Designing a minibinder for Brevibacillus protein FlgN

Target sequence: MAHVNELFAVLDNLTELHQALYTLAMEKREVLVKNDMQQLTDLVKKEQQLLKAVQRTELLRKDMTNTIFNEKGVAVTDGTLQDVIRLCTDVEMKNQLAQRREELLRVIGKLKEENEQNQQLLEYSLDFVNMSLDLFTDRPEEDFIYKNPVNQQLHSSTNRSIFNHKA

Starting binder sequence: MSRRERERERERRRRAIRELARLIEELEERGADPELIEFARAILRSFWNGMIYYDDTDDYWRI

The predicted pose of the binder on its target:
């Protein structure tokens, strides 16, 4: 009984977090259209915070689902909320779980659609950065070895650079 | 969305992340405008957030 009430609260929190991510995804669309560097930086930080909260809350949901299965003596690993609904014999609790599941899936669907649209805009923003780099590379470089990515192996310094510049 | 369509979207994000990582390194080596570098990092973070939390966590739409 108490575990089901906690599950209701966790599902409501997941829905609220996804609604916030959906609102942020709509704001991101405008920011990407404008190529607003400062607003994108601030928005992405907030997005990351919300995603971390989703991850933590989803871990709680999974743990509560597993606890319910253990109480019922069902050996299911990684069971879903739909599995919990199928095992629930109390009609009112079953209906409340199903209602929350349906609402969460609805918000997830809206967020996924916005994320797919923003994906194309992110690629255009990348094109803008590439074009800006071409303007900078018209100047002579001071370079003693040939190459350009002199040291070649690629990408490990990229991860380090990304994190080094995050304030 | 079909499974194949989700996989193609993941690959597009992975390619964009790799390209952007190389671009950021080149911008830094050439001494590009710090604001441009920070913008490129924000774009990279946005692709990464999509890859890590939206695409790689398929479990959460298996609710």
């Amino acid at each position: 009984m108490a575990h089901v009430n906690e599950l209701f609260a966790v599902l409501d929190n997941l829905t609220e977090l996804h609604q916030a991510l959906y609102t942020l995804a709509m704001e991101k669309r405008e920011v990407l259209v404008k190529n607003d560097m400062q607003q994108l930086t601030d928005l992405v930080k907030k997005e990351q915070q919300l995603l971390k909260a989703v991850q933590r809350t989803e871990l709680l949901r999974k743990d509560m689902t597993n606890t319910i299965f253990n109480e019922k003596g069902v050996a299911v690993t990684d069971g879903t909320l739909q599995d919990v609904i199928r095992l629930c014999t109390d009609v009112e609790m079953k209906n409340q779980l199903a209602q929350r599941r349906e609402e969460l899936l609805r918000v997830i669907g809206k967020l996924k659609e916005e994320n797919e649209q923003n994906q194309q805009l992110l690629e255009y923003s990348l094109d803008f950065v590439n074009m800006s780099l071409d303007l900078f590379t018209d100047r002579p470089e001071e370079d003693f070895i040939y190459k350009n990515p002199v040291n070649q192996q690629l990408h490990s310094s990229t991860n380090r650079s990304i994190f080094n510049h995050k304030a | 969305m079909s499974r194949r369509e989700r996989e193609r979207e993941r690959e597009r994000r992975r390619r964009a992340i790799r390209e952007l990582a190389r671009l950021i390194e080149e911008l830094e080596e050439r001494g590009a405008d710090p604001e441009l570098i920070e913008f490129a990092r924000a774009i990279l973070r946005s692709f990464w957030n999509g890859m890590i939390y939206y695409d790689d966590t398929d479990d959460y739409w298996r609710i």

Every structure and binding outcome here is a computer prediction, not a measurement.

1. Problem: Is E25Y + R30K + A42K predicted to bind more tightly than the starting design? Solution: No, less tightly. In the binder's first helix, Tyr25 finds no steady partner, while Lys30 adds target Leu133 and Phe136 to arginine's contact with Thr137. In its second helix, Lys42 brings a charge beside the target's nonpolar Met37 and Leu40. The pose shifts and binder Glu19 loses its hydrogen bond to target Asn130, but no single substitution can be blamed.

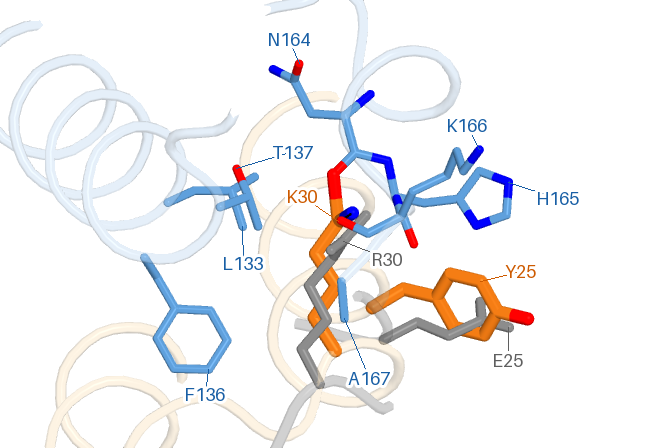
R30K and E25Y with target Leu133, Phe136 and Thr137, showing old side chains in gray, new ones in orange and target residues in blue. Here and below, any dashes link polar atoms that lie close in one sampled model; the text goes by what most predictions agree on, which may be fewer bonds.

2. Problem: Is E9D + E28R + R30Q worth synthesizing for tighter binding? Solution: Probably not; predicted binding looks unchanged. Along the binder's first helix, Asp9 comes near the like-charged target Glu116, position 28 still has no steady contact, and Gln30 touches target Phe136 as well as Thr137. The pose shifts, and gains and losses may cancel.

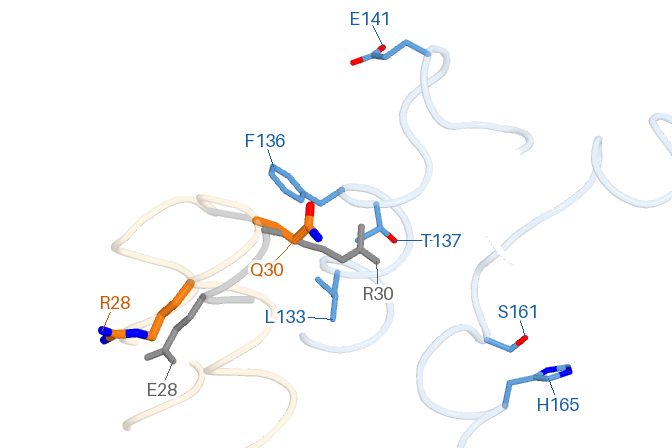
R30Q and E28R with target Leu133, Phe136 and Thr137.

3. Problem: Does D33F raise predicted binding? Solution: It doesn't; binding is about flat. This binder loop position rests against target Phe136 as either aspartate or phenylalanine. Aromatic rings can pair well, but this one finds no additional partner.

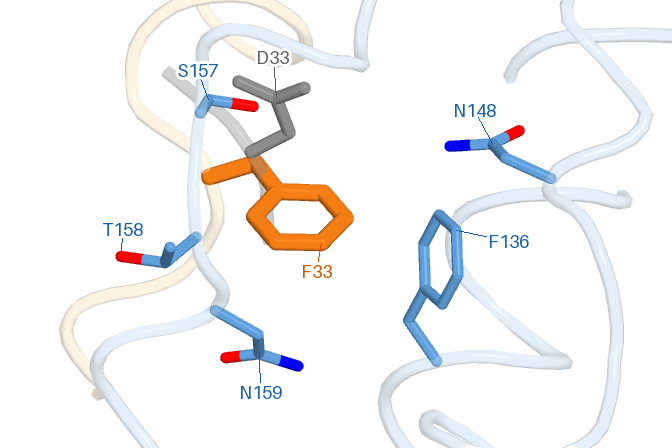
D33F with target Phe136.

4. Problem: Would you keep E29R + I43L or drop it? Solution: Keep it; predicted binding improves, making this the best design so far. Position 29, in the binder's first helix, has no steady contact before or after. In the second helix, Leu43 retains isoleucine's contact with target Ser125 and also reaches Leu40. Leucine's branching may fit this nonpolar neighbor better, though neither substitution is tested alone.

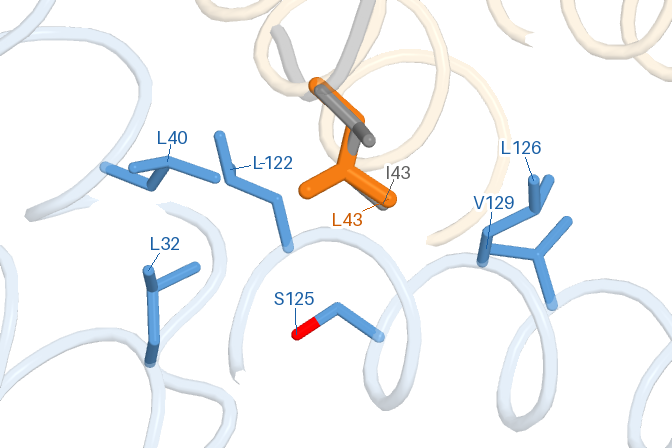
I43L with target Leu40, Ser125 and Val129.

5. Problem: Is A42V tolerated without loss of affinity? Solution: No, predicted affinity falls. Valine meets the same target residues as alanine, Leu40 and Thr41, but along the binder's second helix Phe39 loses target Leu40 and Ala40 loses target Val129. Together with the earlier lysine mutant, this suggests that position 42 has little room to spare.

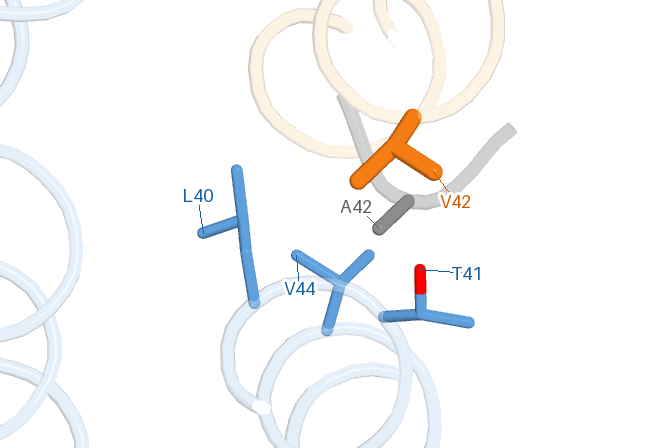
A42V with target Leu40, Thr41 and Val44.

6. Problem: Is L36N + Y60H predicted to be a better binder than the best design so far? Solution: No, it is predicted to be worse. In the binder's second helix, Leu36 lies against target Ser132, whereas Asn36 meets Phe136, a ring that offers an amide little. In the binder's tail, His60 gives up tyrosine's contact with target Glu58. Either substitution could be responsible.

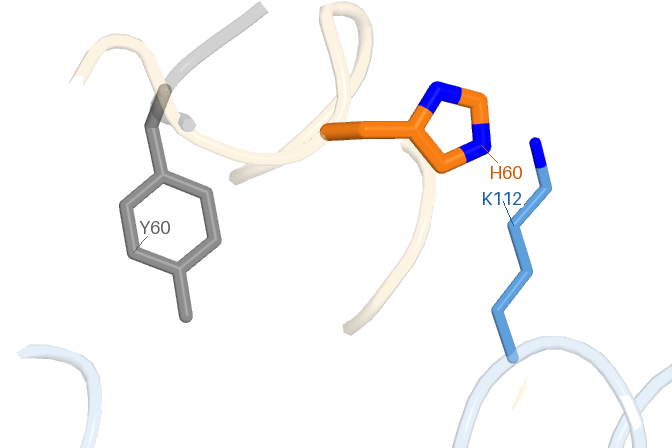
Y60H with target Lys112, the old binder laid onto the new pose.

7. Problem: Is N49Y + Y53N expected to bind more tightly than the best design so far? Solution: No, less tightly. Both positions sit in the binder's second helix. Tyr49 stays against target Glu47 and Leu51 but lacks asparagine's hydrogen bond to Glu47. Tyr53 spans target His18, Leu51 and Leu111, while Asn53 only grazes Leu51. Removing a broad ring from this largely nonpolar patch is a plausible cost.

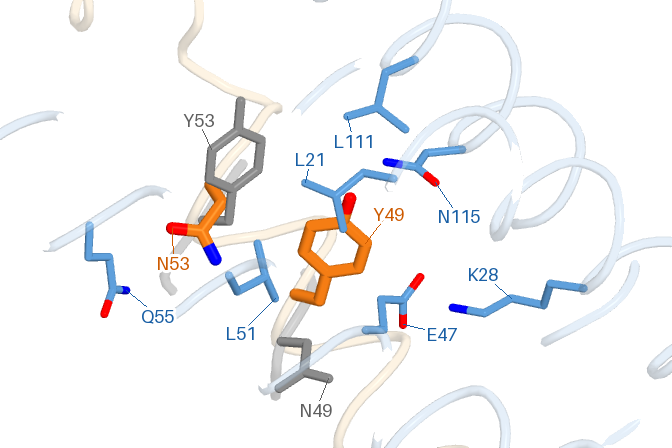
N49Y and Y53N with target Glu47, Leu51 and Leu111.

8. Problem: Is A16M + I52F + Y53M worth making for tighter binding? Solution: No, it is predicted to bind worse. In the binder's first helix, Met16 trades a faint contact with target Leu126 for Glu123. In the second, Phe52 loses isoleucine's slight touch on target Gln55, and Met53 keeps target Leu51 and Leu111 but not His18. Nonpolar character alone may not replace tyrosine, although binder Glu19 also loses its hydrogen bond.

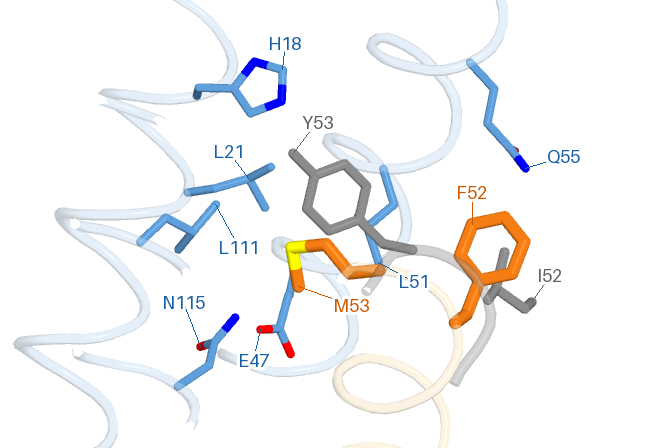
Y53M and I52F with target His18, Leu51, Gln55 and Leu111.

9. Problem: Does E38H + S46Q + Y60Q raise predicted binding? Solution: It doesn't; it lowers it. In the binder's second helix, position 38 still only brushes target Thr41. Gln46 keeps serine's hydrogen bond to target Lys28 and contact with Leu122, adding Val44 and a hydrogen bond to Glu47. In the tail, Gln60 loses target Glu58. The contacts do not clearly explain the decline.

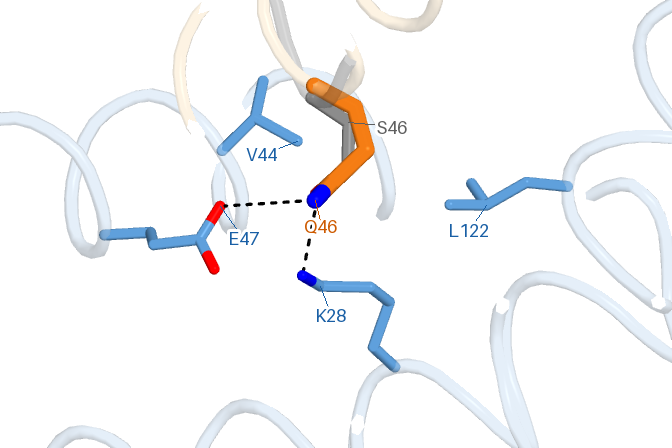
S46Q with target Lys28, Val44, Glu47 and Leu122.

10. Problem: Would you keep R62Q or drop it? Solution: Either way; predicted binding hardly shifts, and the best design so far stays in place. In the binder's tail, Arg62 forms a salt bridge with target Asp78, whereas Gln62 just skims Thr80. That charge pair apparently contributes little.

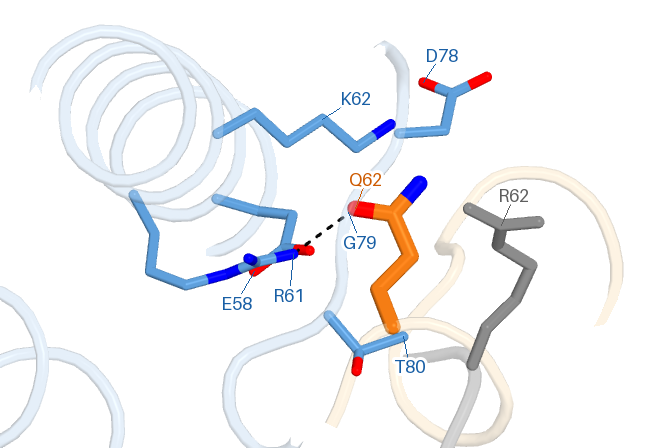
R62Q with target Asp78 and Thr80.

11. Problem: Is F39I + D58I tolerated without loss of affinity? Solution: Yes, predicted affinity is about unchanged. Phe39, in the binder's second helix, contacts target Asn35, Met37, Leu40, Ser125, Phe128 and Val129; Ile39 retains only Met37. In the tail, Ile58 forfeits aspartate's salt bridge to target Lys112. The pose shifts, and a new hydrogen bond from binder Thr57 to target Gln55 may partly compensate.

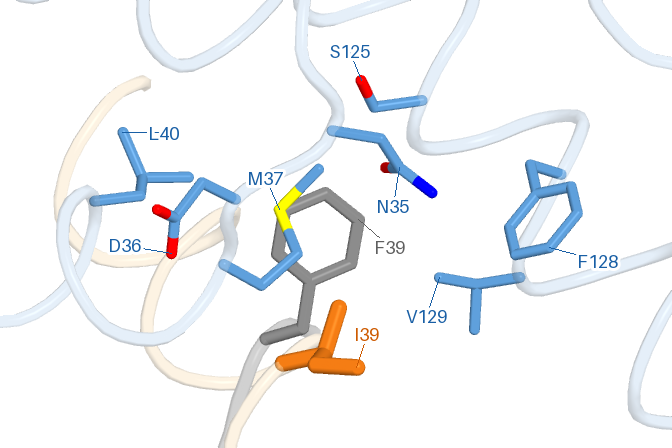
F39I with target Met37, Leu40, Phe128 and Val129.

12. Problem: Is R30V predicted to be the better binder? Solution: Yes, and it becomes the best design so far. Arg30, in the binder's first helix, leans on target Thr137, while Val30 lightly touches Leu133, Phe136 and Thr137. Such faint contacts do not fully explain the gain. A short nonpolar side chain may suit this patch better than arginine, lysine or glutamine, all long and polar.

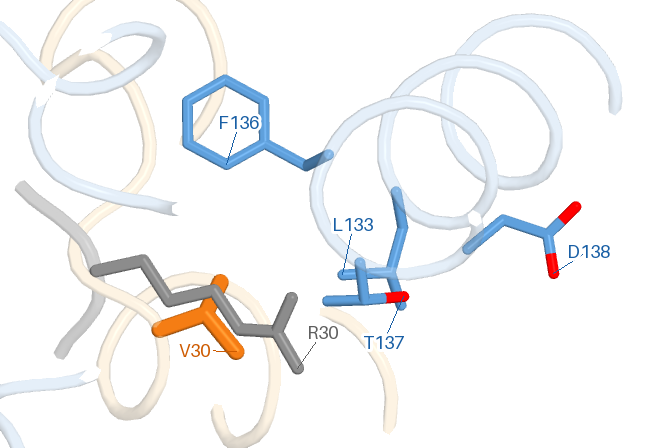
R30V with target Leu133, Phe136 and Thr137.

13. Problem: Is L27F + R29Q + I63V predicted to bind more tightly than the best design so far? Solution: No, less tightly. In the binder's first helix, Phe27 adds target Val129 to leucine's contact with Leu133, but binder Leu23 loses Val129. Position 29 remains without a partner. At the tail's tip, Ile63 nestles against target Leu81, Arg101 and Leu104, while Val63 merely grazes Thr80 and Gln82. Valine may be too short to anchor there.

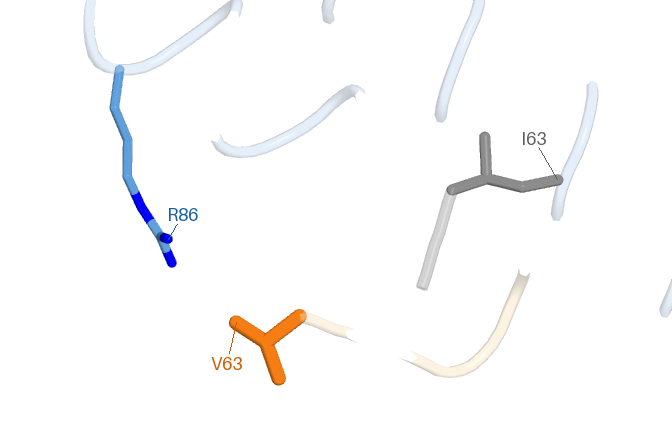
I63V with target Arg86, the old binder laid onto the new pose.

14. Problem: Is R13A + E19P worth synthesizing for tighter binding? Solution: No, it is predicted to bind far worse. In the binder's first helix, Ala13 loses arginine's faint contact with target Gln119, and Pro19 loses glutamate's contact with target Leu126 and hydrogen bond to Asn130. The salt bridge from binder Arg12 to target Glu123 also disappears. Proline cannot donate a backbone hydrogen bond, so it may distort the helix.

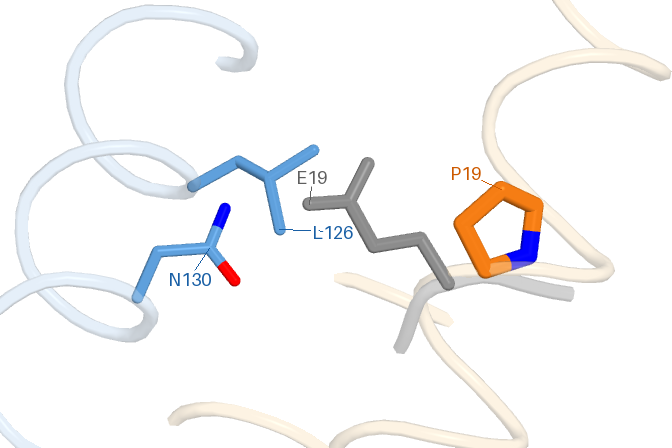
E19P with target Leu126 and Asn130.

15. Problem: Does A32T + N49V + I63M raise predicted binding? Solution: It doesn't; binding stays about level. Thr32, in the binder's loop, meets target Phe136 as alanine does. Val49, in the second helix, still touches target Glu47 but loses asparagine's hydrogen bonds to that residue and the Val44 backbone. At the tail's tip, Met63 keeps isoleucine's partners and adds target Arg61, Leu105 and backbone hydrogen bonds with Leu81 and Gln82. These effects may offset each other.

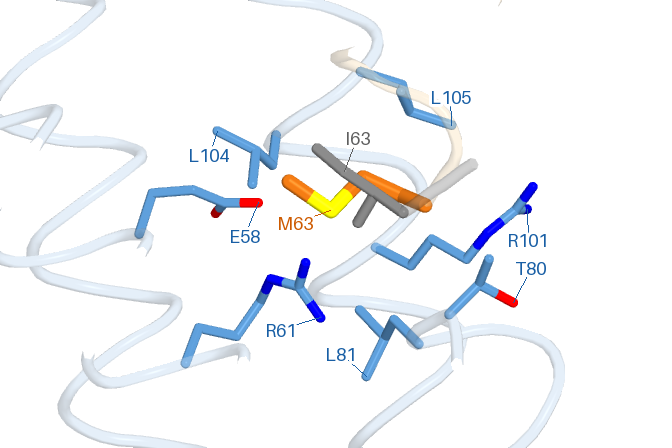
I63M with target Arg61, Leu81, Arg101, Leu104 and Leu105.

16. Problem: Would you keep Y54H + Y60M + R62I or drop it? Solution: Keep it; predicted binding improves. In the binder's second helix, His54 stays against target Lys112 and Asn115, exchanging tyrosine's hydrogen bond to the Lys112 backbone for one to Asn115. In the tail, position 60 has no steady contact before or after, and Ile62 moves from near target Asp78 and Thr80 to brush residues including Leu104 and Ile108. Binder Tyr53 gains target Leu21, and binder Thr57 gains target Ile108. The region may settle more snugly, but no substitution can take sole credit.

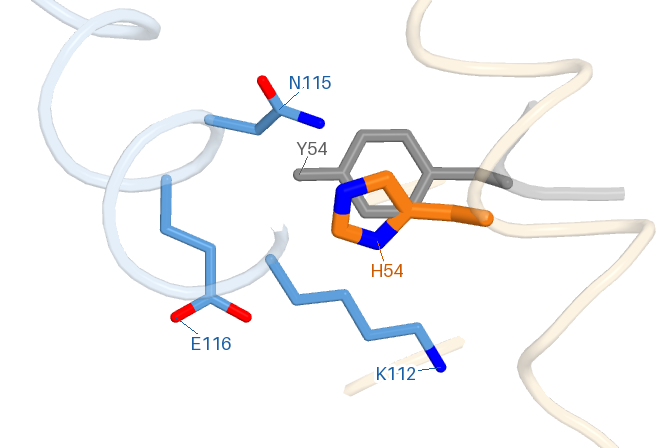
Y54H with target Lys112, Asn115 and Glu116.

The best design overall carries E29R + R30V + I43L + Y54H + Y60M + R62I and is predicted to bind far better than the start, with a confidently modelled interface.

Final binder sequence: MSRRERERERERRRRAIRELARLIEELERVGADPELIEFARALLRSFWNGMIYHDDTDDMWII

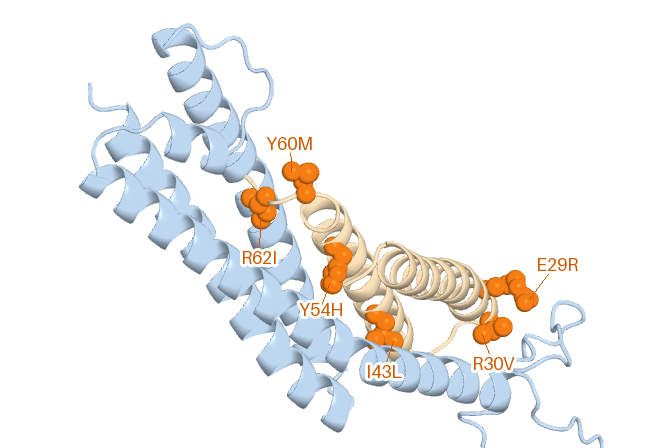
The final complex, with the target in pale blue, the binder in pale orange and side chains that differ from the start as orange spheres.

Against FlgN, the predictions favor nonpolar side chains along the target's helices: binder Leu20 and Leu27 at target Leu126 and Leu133, and binder Phe39, Leu43 and Phe47 across target Leu40, Ser125 and Leu122. Phe39 makes broad contact yet is replaceable in one mutant. Single substitutions give the clearest evidence, favoring valine over arginine at binder position 30 and alanine over valine at 42. Combined ones suggest keeping tyrosine at 53, against target His18, Leu51 and Leu111, and isoleucine or methionine at 63, near target Leu81.

The favored design also pairs polar groups: binder Arg12, Glu19, Ser46, Asn49 and His54 meet target Glu123, Asn130, Lys28, Glu47 and Asn115, respectively. The predictions argue against proline within the first helix, extra bulk at position 42 and a shorter side chain at 63, and against assuming that added contacts mean tighter binding.